# Antibody contacts on a loop-and-strand surface of a DUF6292 protein

This site asks a binder to cover hydrophobic side chains while satisfying the polar groups between them. Valine and leucine on a strand lie near loops bearing phenylalanine, proline and tryptophan, mixed with arginines, hydroxyls and backbone groups that need water or a hydrogen-bond partner. The target is a DUF6292 domain-containing protein from Amycolatopsis, and the binder is an antibody Fv.

Target sequence: MLTDPHSAAAKGLAQYLRLVARELGLDAAQGYYELDAPAGAYLDLQRRLAAFPTRNTALVWDEEHGWAVGVDSHSGLSLVVLSHLGERVLPPPEAVAAFVEAIFNGRWPGQARPSRLRRADAEDGLDAELAAYARVPVGHGRSEPVPA

Starting design: VH: EVQLQESGPSLVKPSQTLSLTCSVTGDSITKSYWSWIRKFPGNKLEYMGYIDYEGDRGYHPSLKSRISITRDTSKNQHYLQLSSVTTEDTATYYCANLEDFYWGEGTLVTVSA VL: DIVLTQSPATLSVTPGDSVSLSCRASQSVRILLHWYQQKSHESPRLLIKYADERESGIPSRFSGSGSGTDFTLSINSVETEDFGMYFCQQGLTLPTTFGGGTKLEIK

Backbone model:
């Protein structure tokens, strides 16, 4: 389902990511996503944590573990994940934004270690939930995340 | 193959200023932040402070009235100055990059009359 | 400042024994807890970064575990070269801080 870039679920994922970027005041074009199983996404947060002044801070997502925040290496070739949101793979965009803002305010919600919330091949309604996002308007002039 | 090397006097008299140099090879000091750490005779480590890629500094609160960390980007070096030293400042001094886990070899500085 | 408390202060063992060293943080450091070995007259040597990631070139008998506030360094079958000081360090917040150390010594 997500491996088809023209499916309602794939279009819904792109829209969902755009809505998350909007809640963060970010340009979704600075992020990208992949539809291979497991599907995943990456968004540059455009901000830095005090303990990592030379590292970009990123918001990442995958369909098995959900959202997490991490820091890139100086080279950009690796990611050190600092906190996993947990609970749901597809929380409301405002919940994702609240998670990110809490981290930048020195509060560390979520989990230190990942939890597998679902398998990529699960028949648990994720595709339908994503497809519903394909109908949510984002507003004029919004950028789309770039497929990898 | 990033290498860090501390240099400076091994003996300093009380009330003087301790001055050390960290020479960095294999990477530019403008691409990270660089720290000073000291190890006291009882094997206790103390983080002293850092200088970052823009030249901004952060110091341990217990040292902030006596410490200065500076750099010379043309020499790829950064420097530690600790004023008004006492015998309690006797320690092995290390420079380090704690983001990428590089440490210098350390230099023992003894403060004695 | 985040205080790191290492225990025990000293651990006396015979080569071949397996040991665990503890580091407890005063507040969560997530996974930003690193372990170093320091032998006499040497610089600290990184063993484990990010709680459980072994640094390249470190023997597989060293392993790390934990997250949040409670961390463990394990040495399976201690060798004579392993005796020395072990420190934990947190890298989540400035100022970065170190534990008081655990001395691993021959029985």
């Amino acid at each position: 389902m997500l491996t088809d870039p023209h499916s309602a679920a794939a279009k819904g994922l792109a829209q969902y990511l755009r809505l998350v970027a909007r809640e963060l005041g970010l340009d979704a074009a600075q992020g990208y996503y992949e539809l291979d199983a497991p599907a995943g996404a990456y968004l540059d947060l455009q901000r830095r944590l005090a303990a990592f002044p030379t590292r970009n801070t990123a918001l990442v997502w995958d369909e098995e573990h959900g959202w997490a925040v991490g820091v890139d290496s100086h080279s950009g070739l690796s990611l050190v994940v600092l906190s996993h949101l947990g609970e749901r793979v597809l929380p409301p965009p405002e919940a994702v934004a609240a998670f990110v803002e809490a981290i930048f305010n020195g509060r560390w919600p979520g989990q230190a270690r990942p939890s597998r919330l679902r398998r990529a091949d699960a028949e648990d309604g994720l595709d339908a939930e994503l497809a519903a996002y394909a109908r949510v308007p984002v507003g004029h002039g919004r950028s789309e995340p770039v497929p990898a | 193959e990033v290498q860090l090397q501390e240099s400076g006097p091994s003996l300093v008299k009380p009330s003087q200023t301790l001055s050390l140099t960290c020479s960095v090879t294999g990477d530019s000091i403008t691409k990270s932040y660089w720290s000073w750490i000291r190890k006291f005779p009882g094997n206790k480590l103390e983080y002293m402070g850092y200088i970052d890629y823009e030249g901004d500094r952060g110091y341990h609160p217990s040292l902030k009235s006596r410490i200065s960390i500076t750099r010379d980007t043309s020499k790829n070096q950064h420097y530690l100055q600790l004023s008004s030293v006492t015998t309690e400042d006797t320690a092995t001094y290390y420079c380090a990059n704690l983001e990428d886990f590089y440490w210098g070899e350390g230099t023992l500085v003894t403060v004695s009359a | 400042d985040i205080v790191l408390t290492q225990s025990p202060a000293t651990l006396s063992v015979t080569p071949g024994d397996s040991v665990s060293l503890s580091c407890r943080a005063s507040q969560s450091v997530r996974i930003l807890l690193h372990w170093y070995q320091q032998k006499s007259h040497e610089s600290p040597r990184l063993l484990i970064k990010y709680a459980d990631e072994r640094e390249s070139g470190i023997p597989s008998r060293f392993s790390g575990s934990g997250s949040g506030t409670d961390f463990t360094l394990s040495i399976n079958s201690v060798e004579t070269e392993d005796f020395g000081m072990y420190f934990c360090q947190q890298g989540l917040t400035l100022p970065t801080t170190f534990g008081g150390g655990t001395k691993l010594e021959i029985k």

All structures and binding changes described here are computed, and none is measured. Numbering runs sequentially along each chain. Binder residues are marked heavy or light, and all others belong to the target.

At the start, heavy Y33, Y53, E99 and D100 meet the target loop from P53 to R55. The light chain covers target F52, the V80–S83 strand and the W108–R113 loop.

## CDR-H3 and the light-chain loops

Step 1, heavy E99I, is predicted to weaken binding. The glutamate in CDR-H3 hydrogen-bonds to target T54, which an isoleucine side chain cannot do. Losing that bond is a plausible cause, although the variant has no reliable modelled placement to confirm it. The starting design remains the baseline.

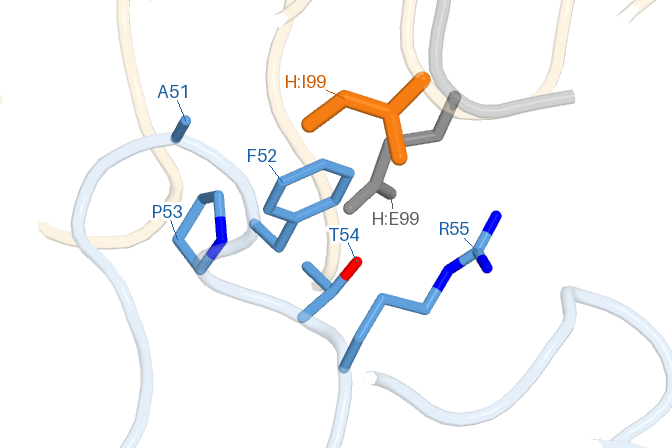
Heavy E99I is shown with the old side chain in gray, the new one in orange and target residues A51 to R55 in blue. These views use one predicted model apiece and draw its polar contacts as dashes; some don't hold up in repeat predictions, and the text doesn't count them.

Step 2 makes light L94M, and predicted binding is reduced. This CDR-L3 leucine only grazes target A50 and A51, and the methionine variant cannot be positioned with confidence. Such a marginal contact does little to explain the loss. Leucine stays.

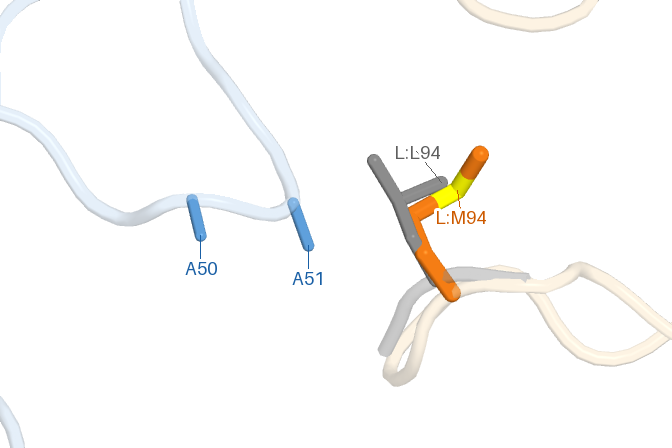
Light L94M is shown beside target A50 and A51.

Light I31Q, in step 3, gives a poorer predicted binder and is dropped. The CDR-L1 isoleucine rests against target A112 and R113, whereas the glutamine's contacts are uncertain. A flexible amide may be a poor match for the alanine methyl group and the arginine's hydrocarbon stem.

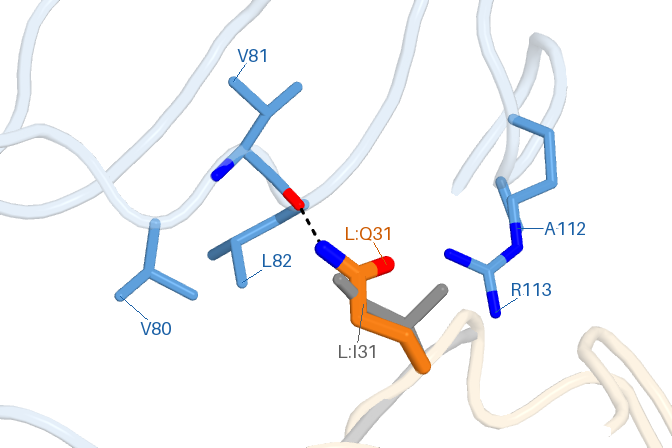
Light I31Q appears with target V80, V81, L82, A112 and R113.

Step 4, heavy E99V, is predicted to be damaging. Valine also lacks a group to hydrogen-bond with target T54, and again no dependable complex emerges. Two branched hydrocarbons of different size both lose ground, suggesting that the polar end of the glutamate matters. The baseline keeps it.

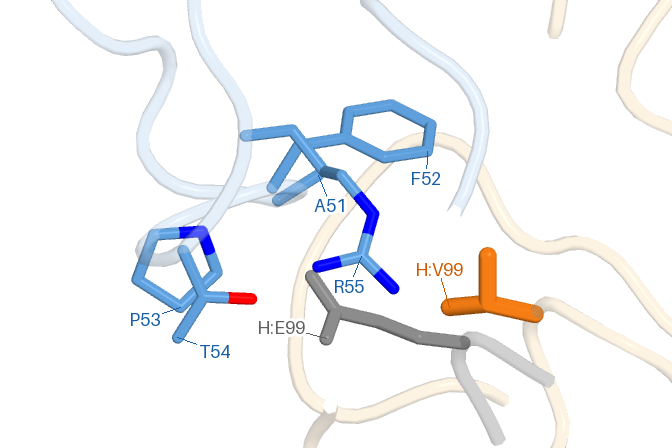
Heavy E99V is shown against the target loop from A51 to R55.

## CDR-H1 and CDR-H2 beside target P53

Step 5, heavy K31I, is predicted to strengthen binding and becomes the baseline. The lysine at the edge of CDR-H1 only brushes target T54, and the isoleucine makes similarly faint contact with P53 and T54. These contacts do not account for the gain. A branched hydrophobic residue might instead influence how the binder's loop sits.

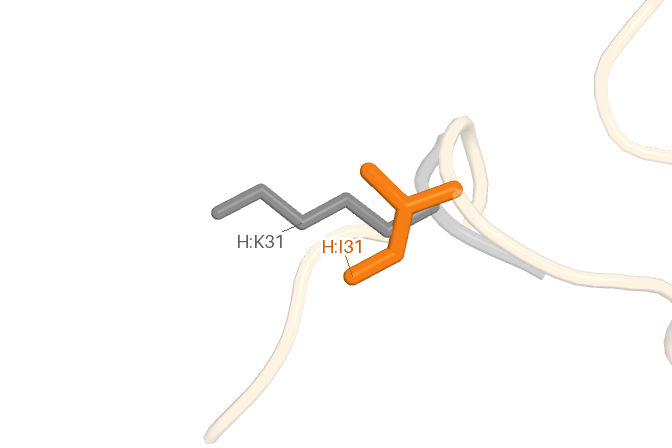
Heavy K31I is shown with the old binder laid onto the new pose and no target residue close enough to draw.

With heavy Y53P in step 6, predicted binding is reduced. The CDR-H2 tyrosine lies against target P53, a common pairing of an aromatic face with a proline ring. The variant's placement is unresolved, but the replacement removes that face and restricts the backbone, and either could contribute. Tyrosine is retained.

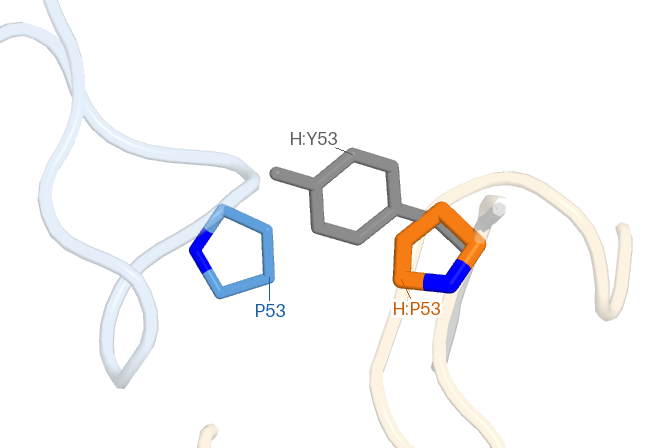
Heavy Y53P is shown near target P53, with the variant laid onto the earlier design's pose.

Step 7, heavy S32N, yields a poorer predicted binder. The CDR-H1 serine sits just within reach of target P53 and T54, and the asparagine variant gives no trustworthy geometry. A larger side chain may fit the loop badly, though the contacts leave the cause open. Serine stays.

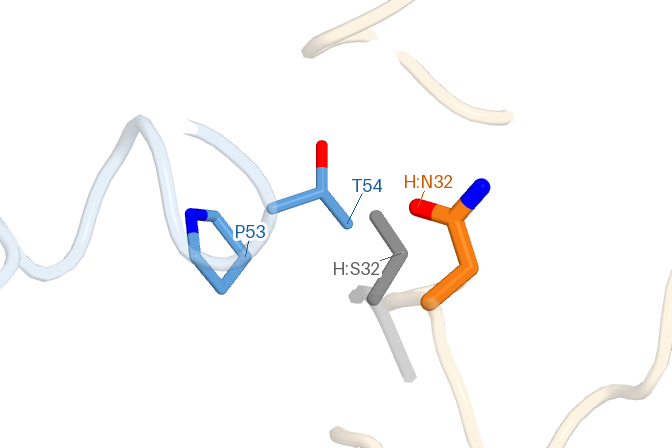
Heavy S32N is overlaid on the earlier design's pose beside target P53 and T54.

Heavy I31S, in step 8, is predicted to weaken binding greatly. The isoleucine has only glancing contact with target P53 and T54, yet with serine the complex is no longer confidently modelled. Since serine is also uncharged, removing the lysine's charge seems insufficient to explain step 5. Hydrophobic bulk or branching is a likelier factor, and isoleucine is kept.

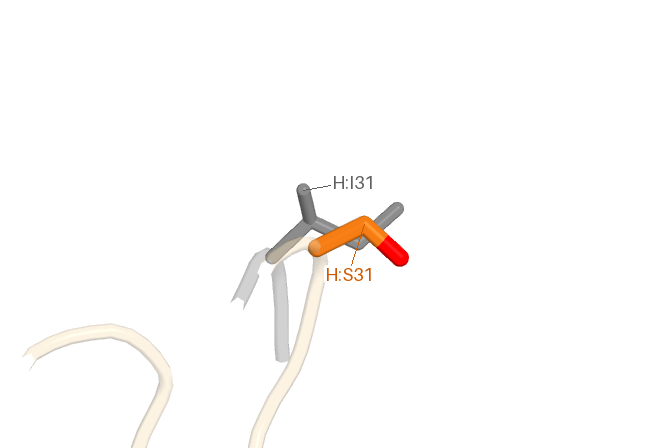
Heavy I31S is overlaid on the earlier design's pose, with no target residue near enough to draw.

## CDR-L1 along the strand and CDR-H2 at the loop

Step 9 makes light R30Q, and predicted binding is improved. The CDR-L1 arginine hydrogen-bonds to target S83 and the backbone of W108 and G110, while lying against W108 and A112. Glutamine preserves that packing and the S83 bond, but its backbone partner is L82. The shorter, neutral amide may suit the strand better, and it brings less positive charge near target R113. This replacement joins the baseline.

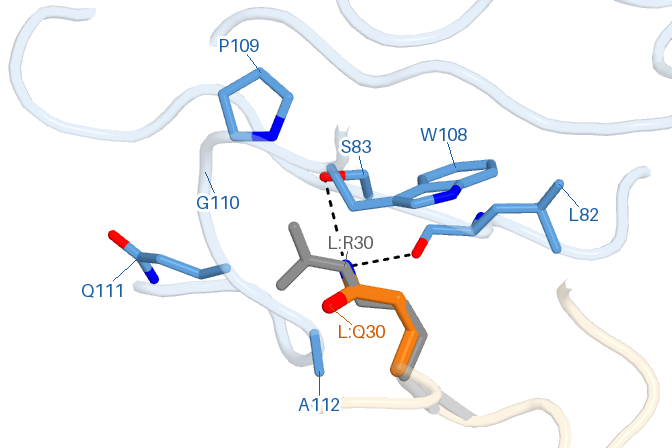
Light R30Q is shown with target L82, S83 and the stretch from W108 to A112.

Step 10 applies heavy Y53P to this new baseline, where it is predicted to be damaging. Here the tyrosine hydrogen-bonds to target R48 and the backbone of target P53, and it packs against P53 and T54. The incoming proline retains only the T54 contact. The loss probably reflects removal of both ring and hydroxyl, and tyrosine stays.

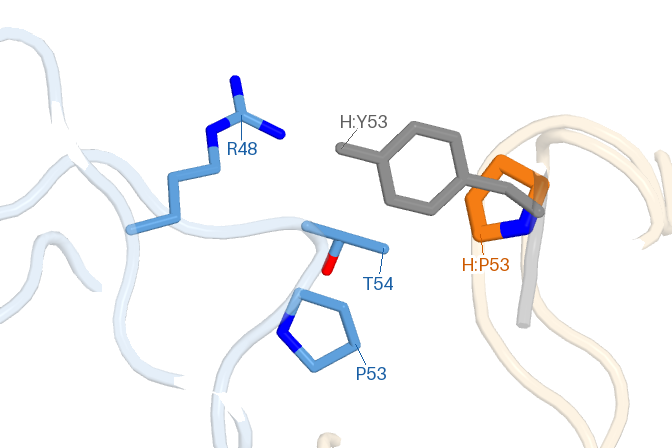
Heavy Y53P appears alongside target R48, P53 and T54.

Light L32V, in step 11, gives a far better predicted binder and is carried forward. The CDR-L1 leucine contacts target F52 and L82, while valine reaches only F52. Elsewhere, heavy E99 gains packing against target P53. One reading is that the shorter side chain lets the Fv settle more closely onto that loop, outweighing the lost local contact.

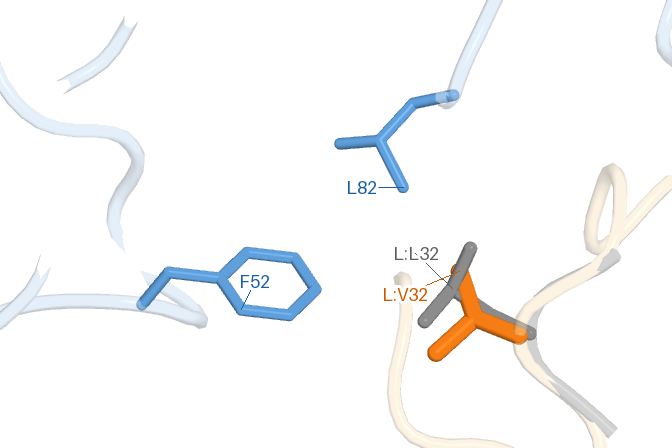
Light L32V is shown with target F52 and L82.

Step 12, light I31V, leaves predicted binding essentially unchanged. Valine lies against target A112 and R113 as isoleucine does. Together with the glutamine result, this suggests that branched hydrophobic character matters more here than the extra carbon. The baseline keeps isoleucine.

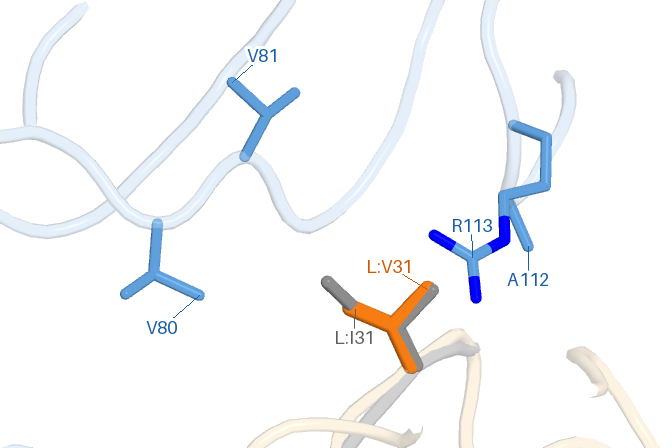
Light I31V appears with target V80, V81, A112 and R113.

## CDR-L3 at target W108 and CDR-H1 at target P53

Step 13, light L92M, is predicted to weaken binding. Both side chains at this CDR-L3 position contact target W108, so no lost partner explains the result. Leucine may fit the indole ring more closely, or give up less freedom than the flexible methionine. It remains in place.

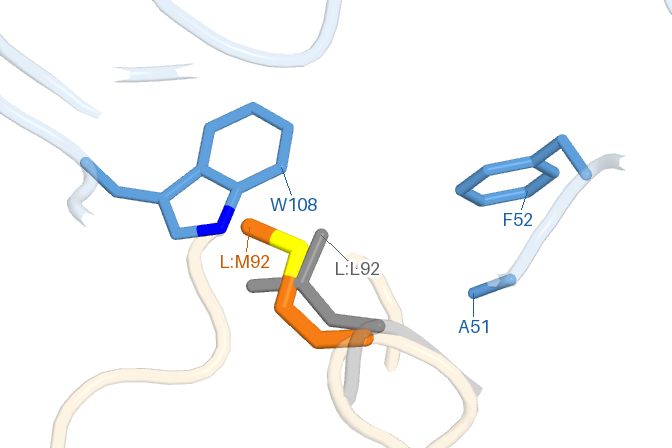
Light L92M is shown among target A51, F52 and W108.

Heavy Y33L, in step 14, is predicted to be tolerated, with no clear gain or loss. The CDR-H1 tyrosine covers target A51 and P53, and leucine keeps only P53. Nonpolar contact with the proline therefore seems sufficient here, even without an aromatic ring. Tyrosine stays in the baseline.

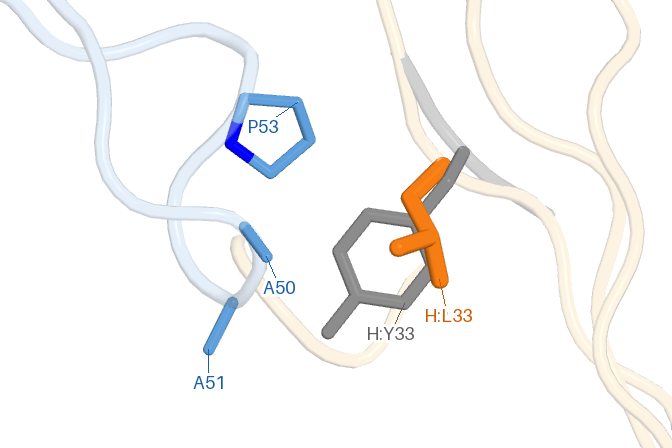
Heavy Y33L is shown beside target A50, A51 and P53.

Step 15 makes light L92R, and predicted binding is reduced. Arginine rests on target W108 as leucine does, and heavy E99 even gains a salt bridge to target R55. The contacts alone do not explain the decline. Like methionine, arginine is longer and more flexible than leucine, and partly burying its charge may add a cost. Leucine is retained.

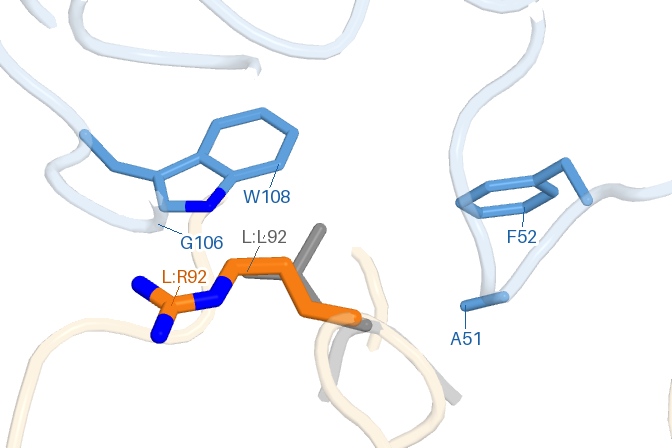
Light L92R appears with target A51, F52, G106 and W108.

## The whole interface

The best design carries heavy K31I + light R30Q + light L32V. It is a far better predicted binder than the starting Fv, and its interface is modelled with confidence.

Final design: VH: EVQLQESGPSLVKPSQTLSLTCSVTGDSITISYWSWIRKFPGNKLEYMGYIDYEGDRGYHPSLKSRISITRDTSKNQHYLQLSSVTTEDTATYYCANLEDFYWGEGTLVTVSA VL: DIVLTQSPATLSVTPGDSVSLSCRASQSVQIVLHWYQQKSHESPRLLIKYADERESGIPSRFSGSGSGTDFTLSINSVETEDFGMYFCQQGLTLPTTFGGGTKLEIK

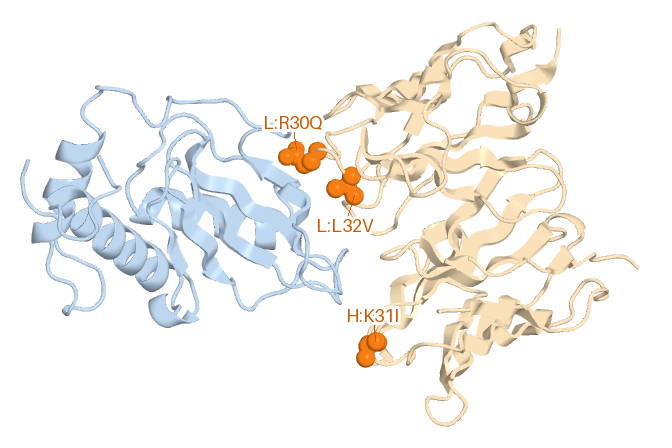
The final complex is shown with the target in pale blue, the binder in pale orange and the side chains that differ from the start as orange spheres.

On the heavy chain, the predictions favor glutamate at heavy 99 to hydrogen-bond with target T54, tyrosine at heavy 53 against target P53, and either tyrosine or leucine at heavy 33. They prefer isoleucine to lysine or serine at heavy 31, although it makes little direct contact.

On the light chain, they favor a neutral amide at light 30 to bond with the backbone of target L82. Around it they prefer compact, branched hydrocarbons: valine at light 32 on target F52, isoleucine or valine at light 31 on target A112 and R113, leucine at light 92 on target W108, and leucine at light 94 on target A50 and A51.

Other modelled contacts remain untested. Light Y50 meets target R55 and V80, while target R113 forms a salt bridge with light D52, hydrogen-bonds to the light G66 backbone and rests against light S67.

The predictions argue against branched hydrocarbons at heavy 99, proline at heavy 53, asparagine at heavy 32, glutamine at light 31, and longer, more flexible side chains in place of either CDR-L3 leucine.